Designing a minibinder against an archaeal leucine-rich repeat protein

The binder covers a face of this archaeal leucine-rich repeat protein where neighbouring strands run into loops. Tyrosines and leucines lie there among charged side chains, including several arginines.

The target sequence is: MELVTYRGEQISKQEAYALWKIEEQINEVPEFIIEGHQVVRLNLANASLHDLKLLTPLTHLKKLHLRYTAVDDLSPLTPLTNLQELHLGGTSVSDISPLRELKQLRYLGLRYTYVSDVAPLKDLPHLELVDLVGTMVPKRDAKLDELRSKGVEVII

The starting binder, a helical protein of 84 residues, is: DDKKDFLKSQFSGRKGALKKAKSLLKELEKAAENGDDSLKELLKDIKKQIEEIKKNGKENVDKIQELQEILEQIRVELKKEEKQ

Co-folded model of the target and the binder:
Amino acid sequence: MELVTYRGEQISKQEAYALWKIEEQINEVPEFIIEGHQVVRLNLANASLHDLKLLTPLTHLKKLHLRYTAVDDLSPLTPLTNLQELHLGGTSVSDISPLRELKQLRYLGLRYTYVSDVAPLKDLPHLELVDLVGTMVPKRDAKLDELRSKGVEVII
Amino acid sequence: DDKKDFLKSQFSGRKGALKKAKSLLKELEKAAENGDDSLKELLKDIKKQIEEIKKNGKENVDKIQELQEILEQIRVELKKEEKQ
């Protein structure tokens, strides 16, 4: 694995380049944590981020924070199959069908988004909690009871 | 536990929150120009609270996040009204 230095950390060249492109879009140094020279946690809350395609090389991500960003298209997240924790509160997200591919997802924050249909979450075998406060999901939606029957804690 | 840590991390972001709150407030003020007076008064009060935080040179992370949550709730409610 070829390593380079990014902001004082030894990181794989591919992931360091991704962080650099993210830095260019958000005009600040992204908050990250590495393990084994790979980025496993990335915090972009409140950042001026709108293009999730910049994150596609970060395939080792386990935790991703995107609260209060301008993101809406989640399709670039599909290669991030190691994601266990995803925070999307306060974004313009409405279509969560791409999350169907994130089979490792345990905790999902969707508060104050435009989400109205949680059907994509039924296929997530490890999901433990979803936060739907202030979404467009009806509180009496039968799909919520289906999630609860599988052991998912639903906060709404 | 991991669930508690997840829920706490939703509110731990501090960088850039004030700037984002101000930007969203301006957007909501425009969207509410022809709205009812109670919404306008709420936004006006939030604006005063944001300016007070900025004027004092102190950043109260918990208060800024509380205001962000209120502004985001308003944003979603206005979006619901558009669908009606």

Binder helix 1 lies mainly across the target's strands, while helix 4 follows its loops. Every structure and binding effect here comes from a computational model, and none is measured. Each variant carries mutations in the binder and is compared with the reference, the best design so far, which is initially the starting sequence.

1. Q: What do S12D, in the loop after helix 1, and E69Q, in helix 4, do together? A: Predicted affinity decreases sharply. Binder Ser12 only grazes target Arg67, but Glu69 forms a salt bridge with target Arg111, hydrogen-bonds to Tyr68 and rests against Tyr112. Uncharged glutamine cannot make that salt bridge, which may matter, though the model finds no reliable binding position to inspect.

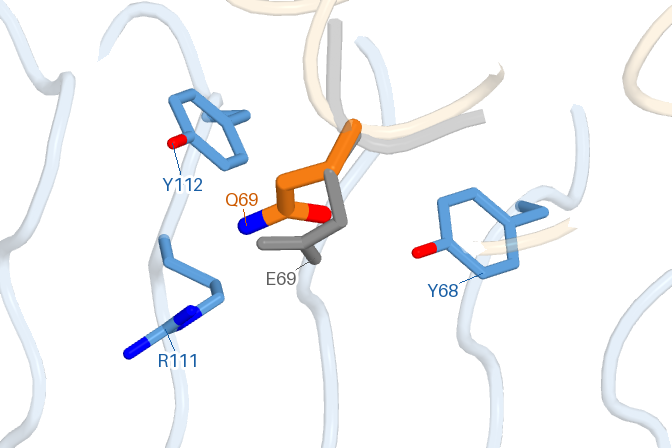
E69Q, with the variant laid onto the earlier design's pose, shows the old side chain in gray, the new in orange and target Tyr68, Arg111 and Tyr112 in blue. The close-ups each come from a single predicted structure, whose polar contacts are dashed; the discussion ignores those that don't recur across predictions.

2. Q: How does the binder fare with Q10E in helix 1 and R75L in helix 4? A: It is far less likely to bind, by the model, and its placement becomes uncertain. Binder Gln10 hydrogen-bonds to target Asp131, which could repel a glutamate. Leucine, meanwhile, cannot reproduce the hydrogen bonds from binder Arg75 to target Tyr114 and the backbone of Thr91 and Tyr112.

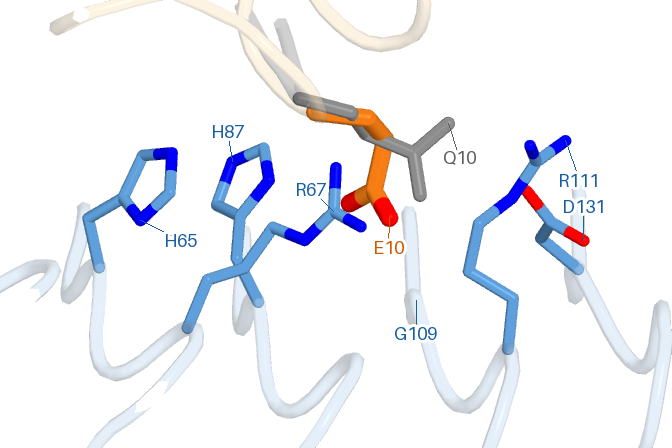
Q10E is shown with target Arg67, His87, Arg111 and Asp131.

3. Q: What follows from D2E and F11Y, both in helix 1? A: The pair is predicted to be neutral, so the reference stays. Binder Glu2 keeps the salt bridge with target Arg106 and adds a hydrogen bond to Tyr107, suggesting that either acid fits. Binder Phe11 only brushes the target, and tyrosine finds no lasting contact.

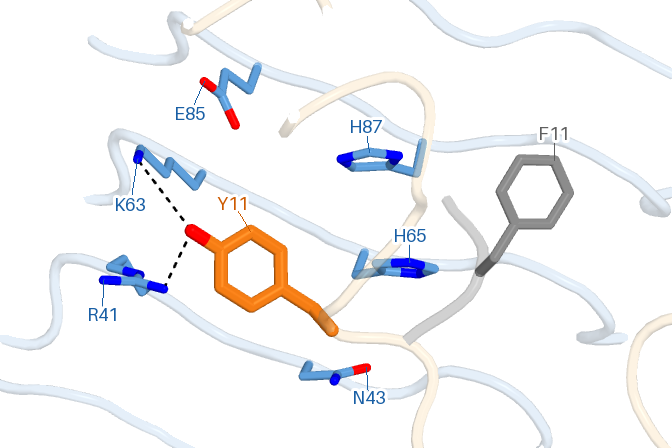
F11Y appears with target Asn43, His65, Glu85 and His87, the old binder laid onto the new pose.

4. Q: What happens when Q10N joins E69V? A: The modelled interaction gets much weaker, with no dependable arrangement of the chains. Asparagine shortens the binder's reach toward target Asp131, while valine removes the charge facing target Arg111 and the hydrogen bond to Tyr68. Either change could be responsible.

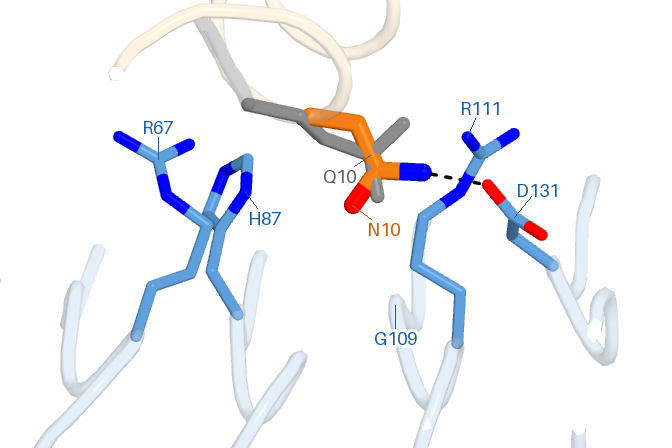
Q10N is drawn with target Arg67, His87 and Asp131.

5. Q: What is the effect of K15M, in the loop after helix 1, with R75K? A: This combination is predicted to be strongly deleterious. Methionine cannot replace the salt bridge from binder Lys15 to target Glu28. Lysine keeps the charge of binder Arg75 but lacks its broad hydrogen-bonding head. The model cannot place this variant reliably, so these explanations are tentative.

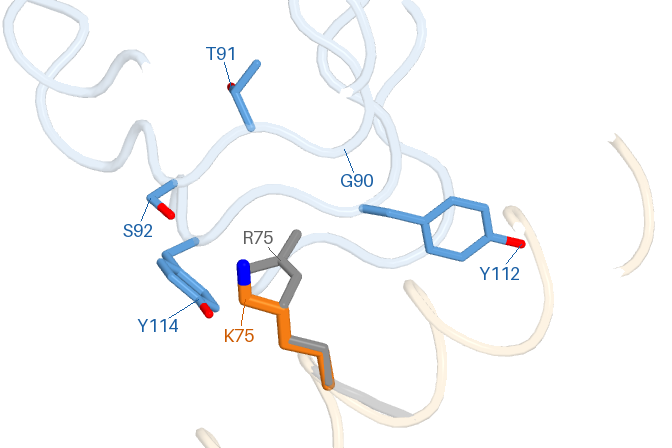
R75K is shown beside target Thr91, Tyr112 and Tyr114.

6. Q: Where does F11Y lead when paired with E72R in helix 4? A: Predicted affinity falls steeply. Binder Arg72 keeps the glutamate's packing against target Tyr68, Gly90 and Tyr112 and bonds to the Gly90 backbone. Binder Tyr11 now hydrogen-bonds to target Arg111, and binder Arg14 pairs with target Glu28. These gains do not explain the result, although added positive charge near the target's arginines might.

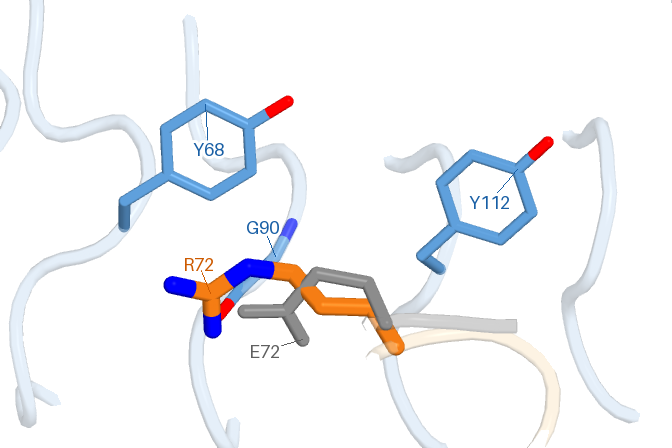
E72R is drawn with target Tyr68, Gly90 and Tyr112.

7. Q: And if F11Y comes with V76F in helix 4? A: The variant is predicted to weaken binding greatly, and it has no trustworthy docked structure. Binder Val76 nestles against target Tyr112, Tyr114 and Met136, where a phenyl ring may be too bulky. F11Y appears in the neutral variant 3, so suspicion leans toward V76F.

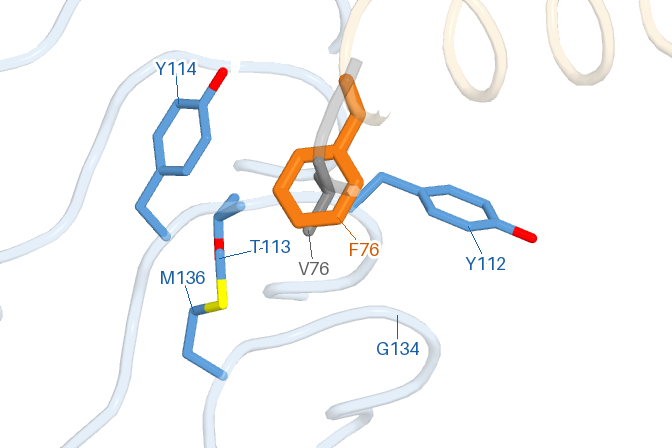
V76F appears with target Tyr112, Tyr114 and Met136.

8. Q: What comes of F6L in helix 1 together with K15V? A: By the model, binding becomes far less likely. Binder Phe6 spreads its ring over target Glu85, His87, Tyr107, Leu108 and Leu129, an area leucine probably covers less well. Valine also gives up the binder's salt bridge to target Glu28. No reliable complex emerges to distinguish these losses.

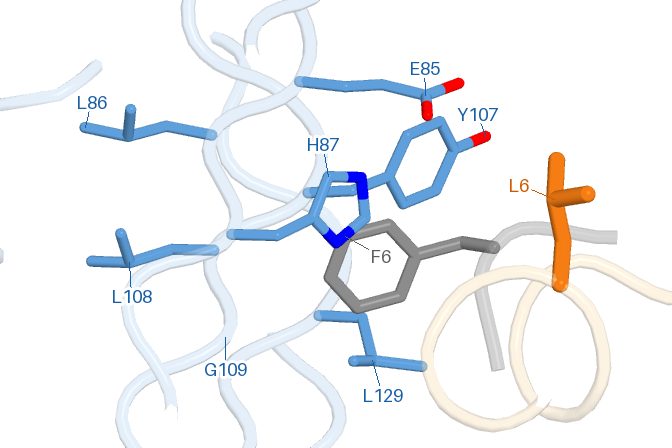
F6L is shown with target Glu85, His87, Tyr107, Leu108 and Leu129.

9. Q: How do K20D in helix 2 and R75F affect the design? A: They are predicted to be highly deleterious, leaving the binder's position unresolved. Binder Lys20 lies against target Asn46 and donates a hydrogen bond to the Tyr68 backbone, a role the short, negative aspartate is ill suited to. Phenylalanine could pack against target Tyr114 but cannot supply the hydrogen bonds of binder Arg75.

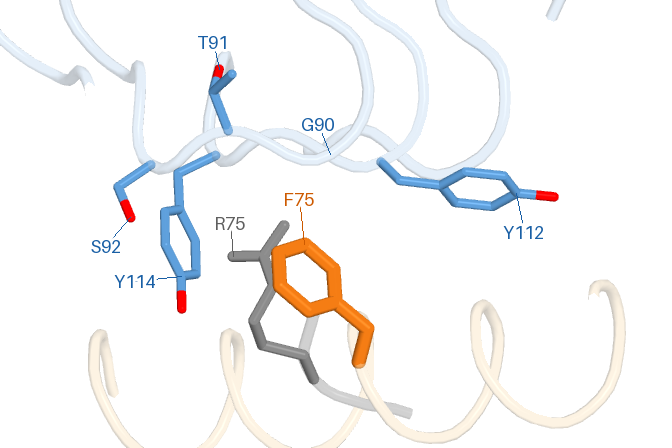
R75F is drawn beside target Thr91, Tyr112 and Tyr114.

10. Q: What does F6E do alongside Q65T in helix 4? A: The modelled interaction weakens drastically, and no clear docking remains. Binder Gln65 scarcely reaches target Arg67, so F6E is the likelier cause. It would put a negative charge on the largely hydrophobic patch that the ring covers, close to target Glu85.

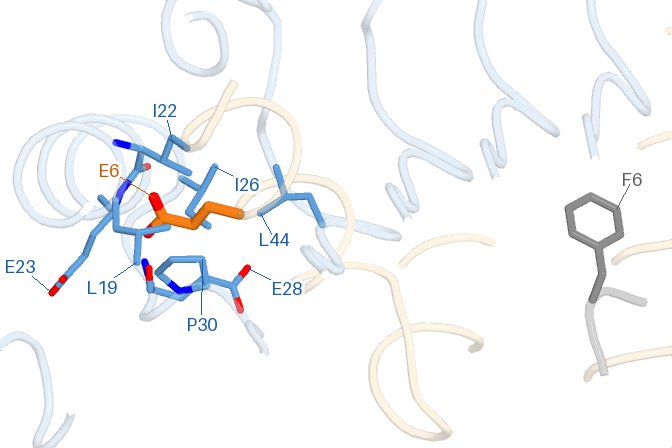
F6E, with the variant laid onto the earlier design's pose, appears with target Leu19, Ile22, Glu23 and Leu44.

11. Q: What about K79I and K80R, near the end of helix 4? A: Predicted affinity drops a long way. Binder Ile79 packs against target Tyr114 and Met136, as the lysine does. Binder Arg80 stays against target Met136 and adds a hydrogen bond to the Thr135 backbone. The contacts offer no explanation for this decline.

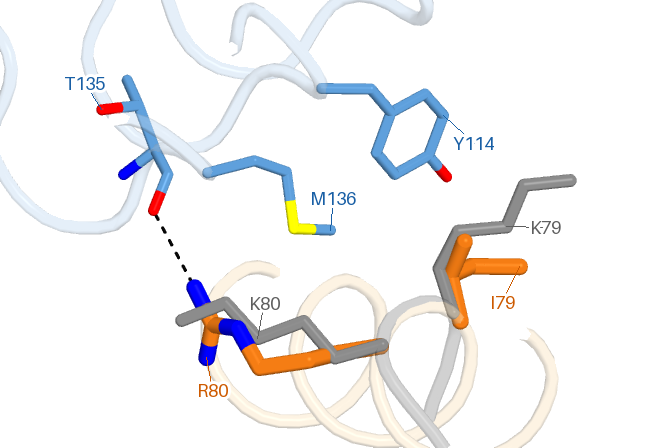
K79I and K80R are shown with target Tyr114, Thr135 and Met136.

12. Q: How does the design respond to F6Y with E72F? A: Predicted affinity is essentially unchanged, and the reference stands. Binder Tyr6 keeps most of the ring packing and hydrogen-bonds to the target Gly109 backbone, while binder Phe72 touches the same residues as the glutamate. Binder Leu7 loses target Leu129, however, and binder Gln10 loses its bond to target Asp131, so gains and losses may cancel.

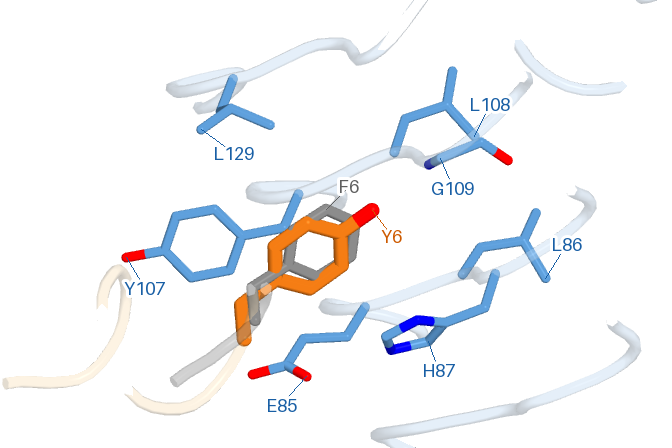
F6Y is drawn with target His87, Tyr107, Gly109 and Leu129.

13. Q: What results from combining E69D with R75K? A: The effect is predicted to be neutral, and neither mutation is kept. Binder Asp69 shifts the salt bridge from target Arg111 to Arg67 and holds on to Tyr68 and Tyr112. Binder Lys75 loses the arginine's hydrogen bonds and only skims target Ser92 and Tyr114. Either those bonds are dispensable, pointing to K15M in variant 5, or Asp69 compensates.

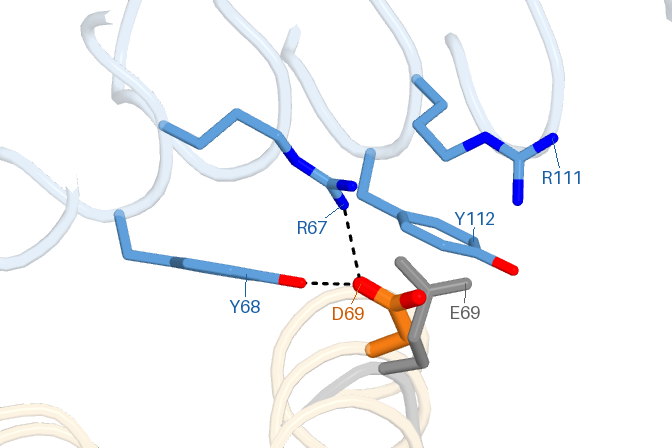
E69D appears with target Arg67, Tyr68, Arg111 and Tyr112.

14. Q: What do K3E in helix 1 and E72W bring? A: They are predicted to weaken binding. Binder Lys3 forms a salt bridge with target Glu153, whereas Glu3 sets like charges together and loses the packing on Tyr107. Binder Trp72 extends its packing to target Thr91, and the bonds of binder Arg75 rearrange. Charge repulsion is a plausible cause, though tryptophan may contribute.

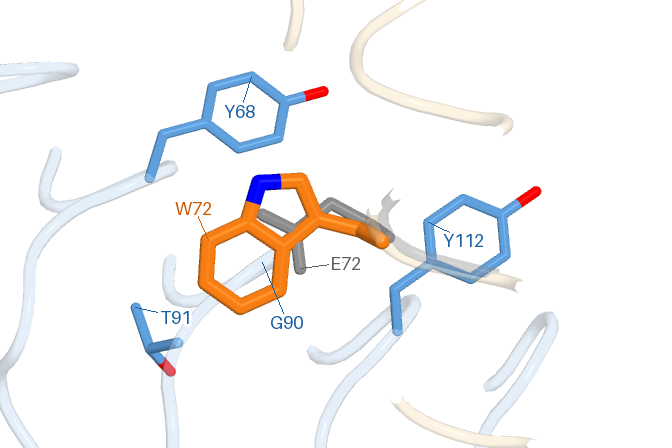
E72W is shown with target Tyr68, Gly90, Thr91 and Tyr112.

15. Q: How do V76S and K80H, a helical turn apart, turn out? A: This variant is much less likely to bind, by the model, which cannot settle its position. Serine offers little nonpolar surface to the target's Tyr112, Tyr114 and Met136. Histidine also replaces the flexible chain that binder Lys80 lays against target Met136, so both may loosen the same patch.

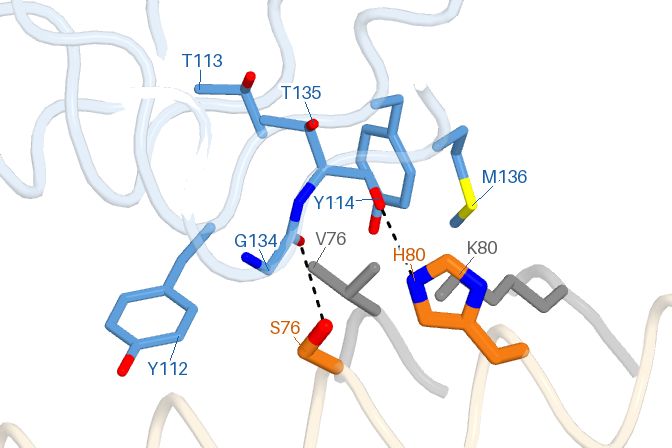
V76S and K80H are drawn with target Tyr112, Tyr114 and Met136.

16. Q: What happens with Q10N and V76T? A: The modelled interaction gets far weaker. Binder Asn10 keeps the hydrogen bonds to target Arg67 and Asp131 but no longer packs on Arg67. Binder Thr76 stays against target Tyr112 and Tyr114 but loses Met136. Threonine is about the size of valine, so lost hydrophobic character may matter, although Q10N could share the blame.

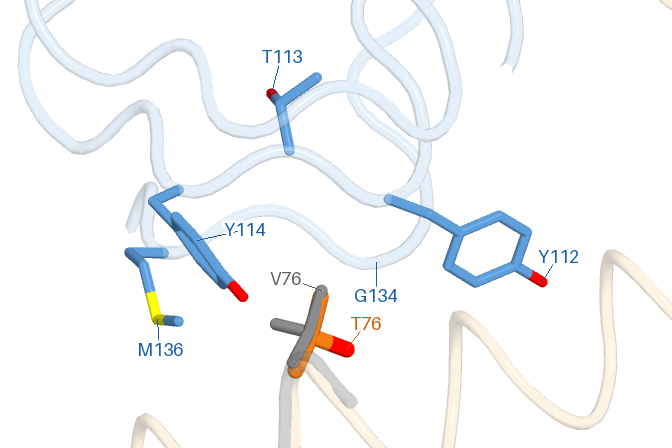
V76T appears beside target Tyr112, Tyr114 and Met136.

17. Q: What is the outcome of K15I with Q68R in helix 4? A: A large decrease in affinity is predicted. Binder Ile15 loses the salt bridge to target Glu28 and makes no stable contact. Binder Arg68 still rests on target Tyr68 but drops the glutamine's hydrogen bond to Asn46, whose backbone now bonds to binder Lys20. Every variant replacing Lys15 fares poorly, suggesting that its charge matters.

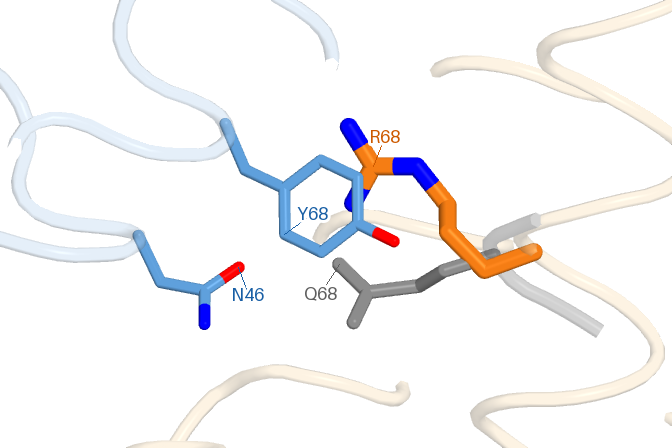
Q68R is shown with target Asn46 and Tyr68.

18. Q: What does E69D do in the company of E72A? A: The pair is predicted to be beneficial, and this variant becomes the reference. Binder Asp69 pairs with target Arg67 and adds a backbone hydrogen bond to Tyr68. Binder Ala72 still touches target Tyr68 and Tyr112 but leaves Gly90, whose backbone now bonds to binder Arg75. Smaller side chains may let the helix settle better, though neither mutation is tested alone.

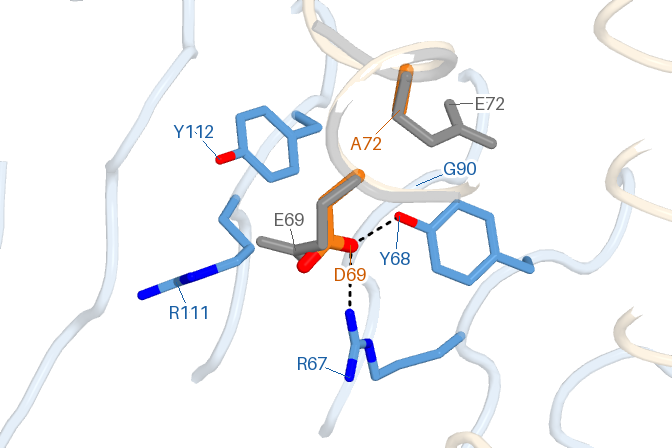
E69D and E72A are drawn with target Arg67, Tyr68, Gly90 and Tyr112.

19. Q: With Asp69 and Ala72 in place, what do F11K and Q68N do? A: Predicted affinity increases, and both are carried forward. Binder Asn68 keeps its packing and backbone bond with target Tyr68 but loses the bond to Asn46. Binder Lys11 sits near the like charge of target Arg111. Neither change looks helpful in itself. The gain may come indirectly, as the backbones of binder Ser9 and Ser12 now bond to target Arg67, and binder Gln10 packs on target Asp131.

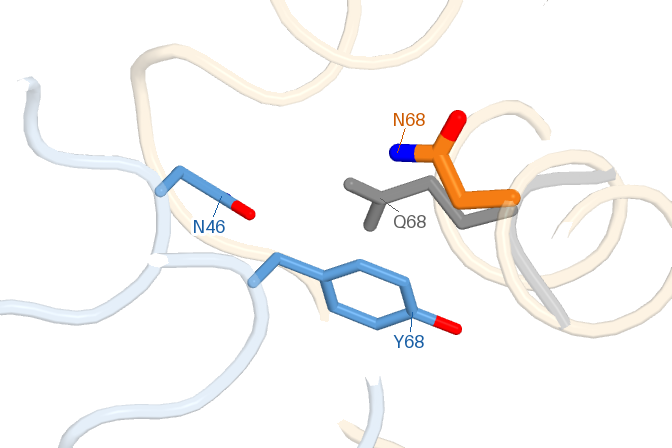
Q68N appears with target Asn46 and Tyr68.

The best design overall is variant 19, carrying F11K, Q68N, E69D and E72A. It is predicted to bind far better than the starting design, with a confidently modelled interface.

Its sequence is: DDKKDFLKSQKSGRKGALKKAKSLLKELEKAAENGDDSLKELLKDIKKQIEEIKKNGKENVDKIQELNDILAQIRVELKKEEKQ

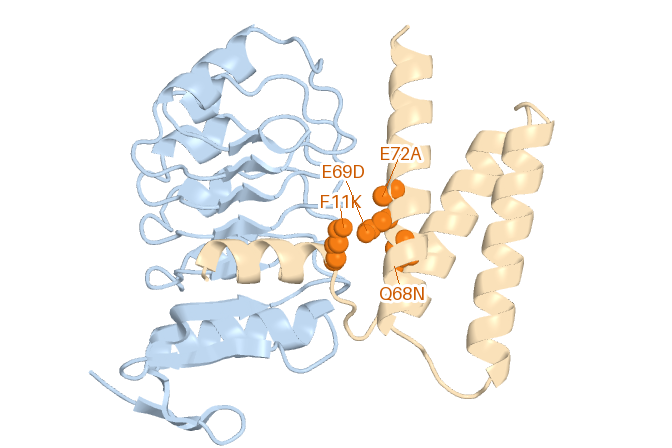
The whole final complex has the target in pale blue, the binder in pale orange and the side chains that differ from the start as orange spheres.

Because the mutations come in pairs, what this target wants at any one position remains an inference. Along helix 1, the predictions favor an aromatic ring at binder position 6, over target His87, Tyr107 and Leu129. They also favor an acid at 2 for target Arg106, lysine at 3 for target Glu153 and glutamine at 10 for target Asp131. In the following loop, binder Lys15 pairs with target Glu28, and in the final design binder Arg14 pairs with target Glu31. Binder Lys20, in helix 2, bonds to the target Tyr68 backbone.

Along helix 4, the predictions favor compact residues against target Tyr68 and Tyr112: asparagine at 68, aspartate at 69 and alanine at 72. Binder Arg75 bonds to the target backbone around Gly90, although lysine is tolerated alongside Asp69. A modest hydrophobic side chain, valine, suits position 76, with binder Lys79 and Lys80 completing the cover over target Tyr114 and Met136.

The predictions argue against losing the ring at 6, removing the charge at 15 or 69, placing an acid at 3 or an arginine at 72, and making 76 polar or bulky. Extra contacts alone are a poor guide, since several variants gain hydrogen bonds while their predicted affinity falls.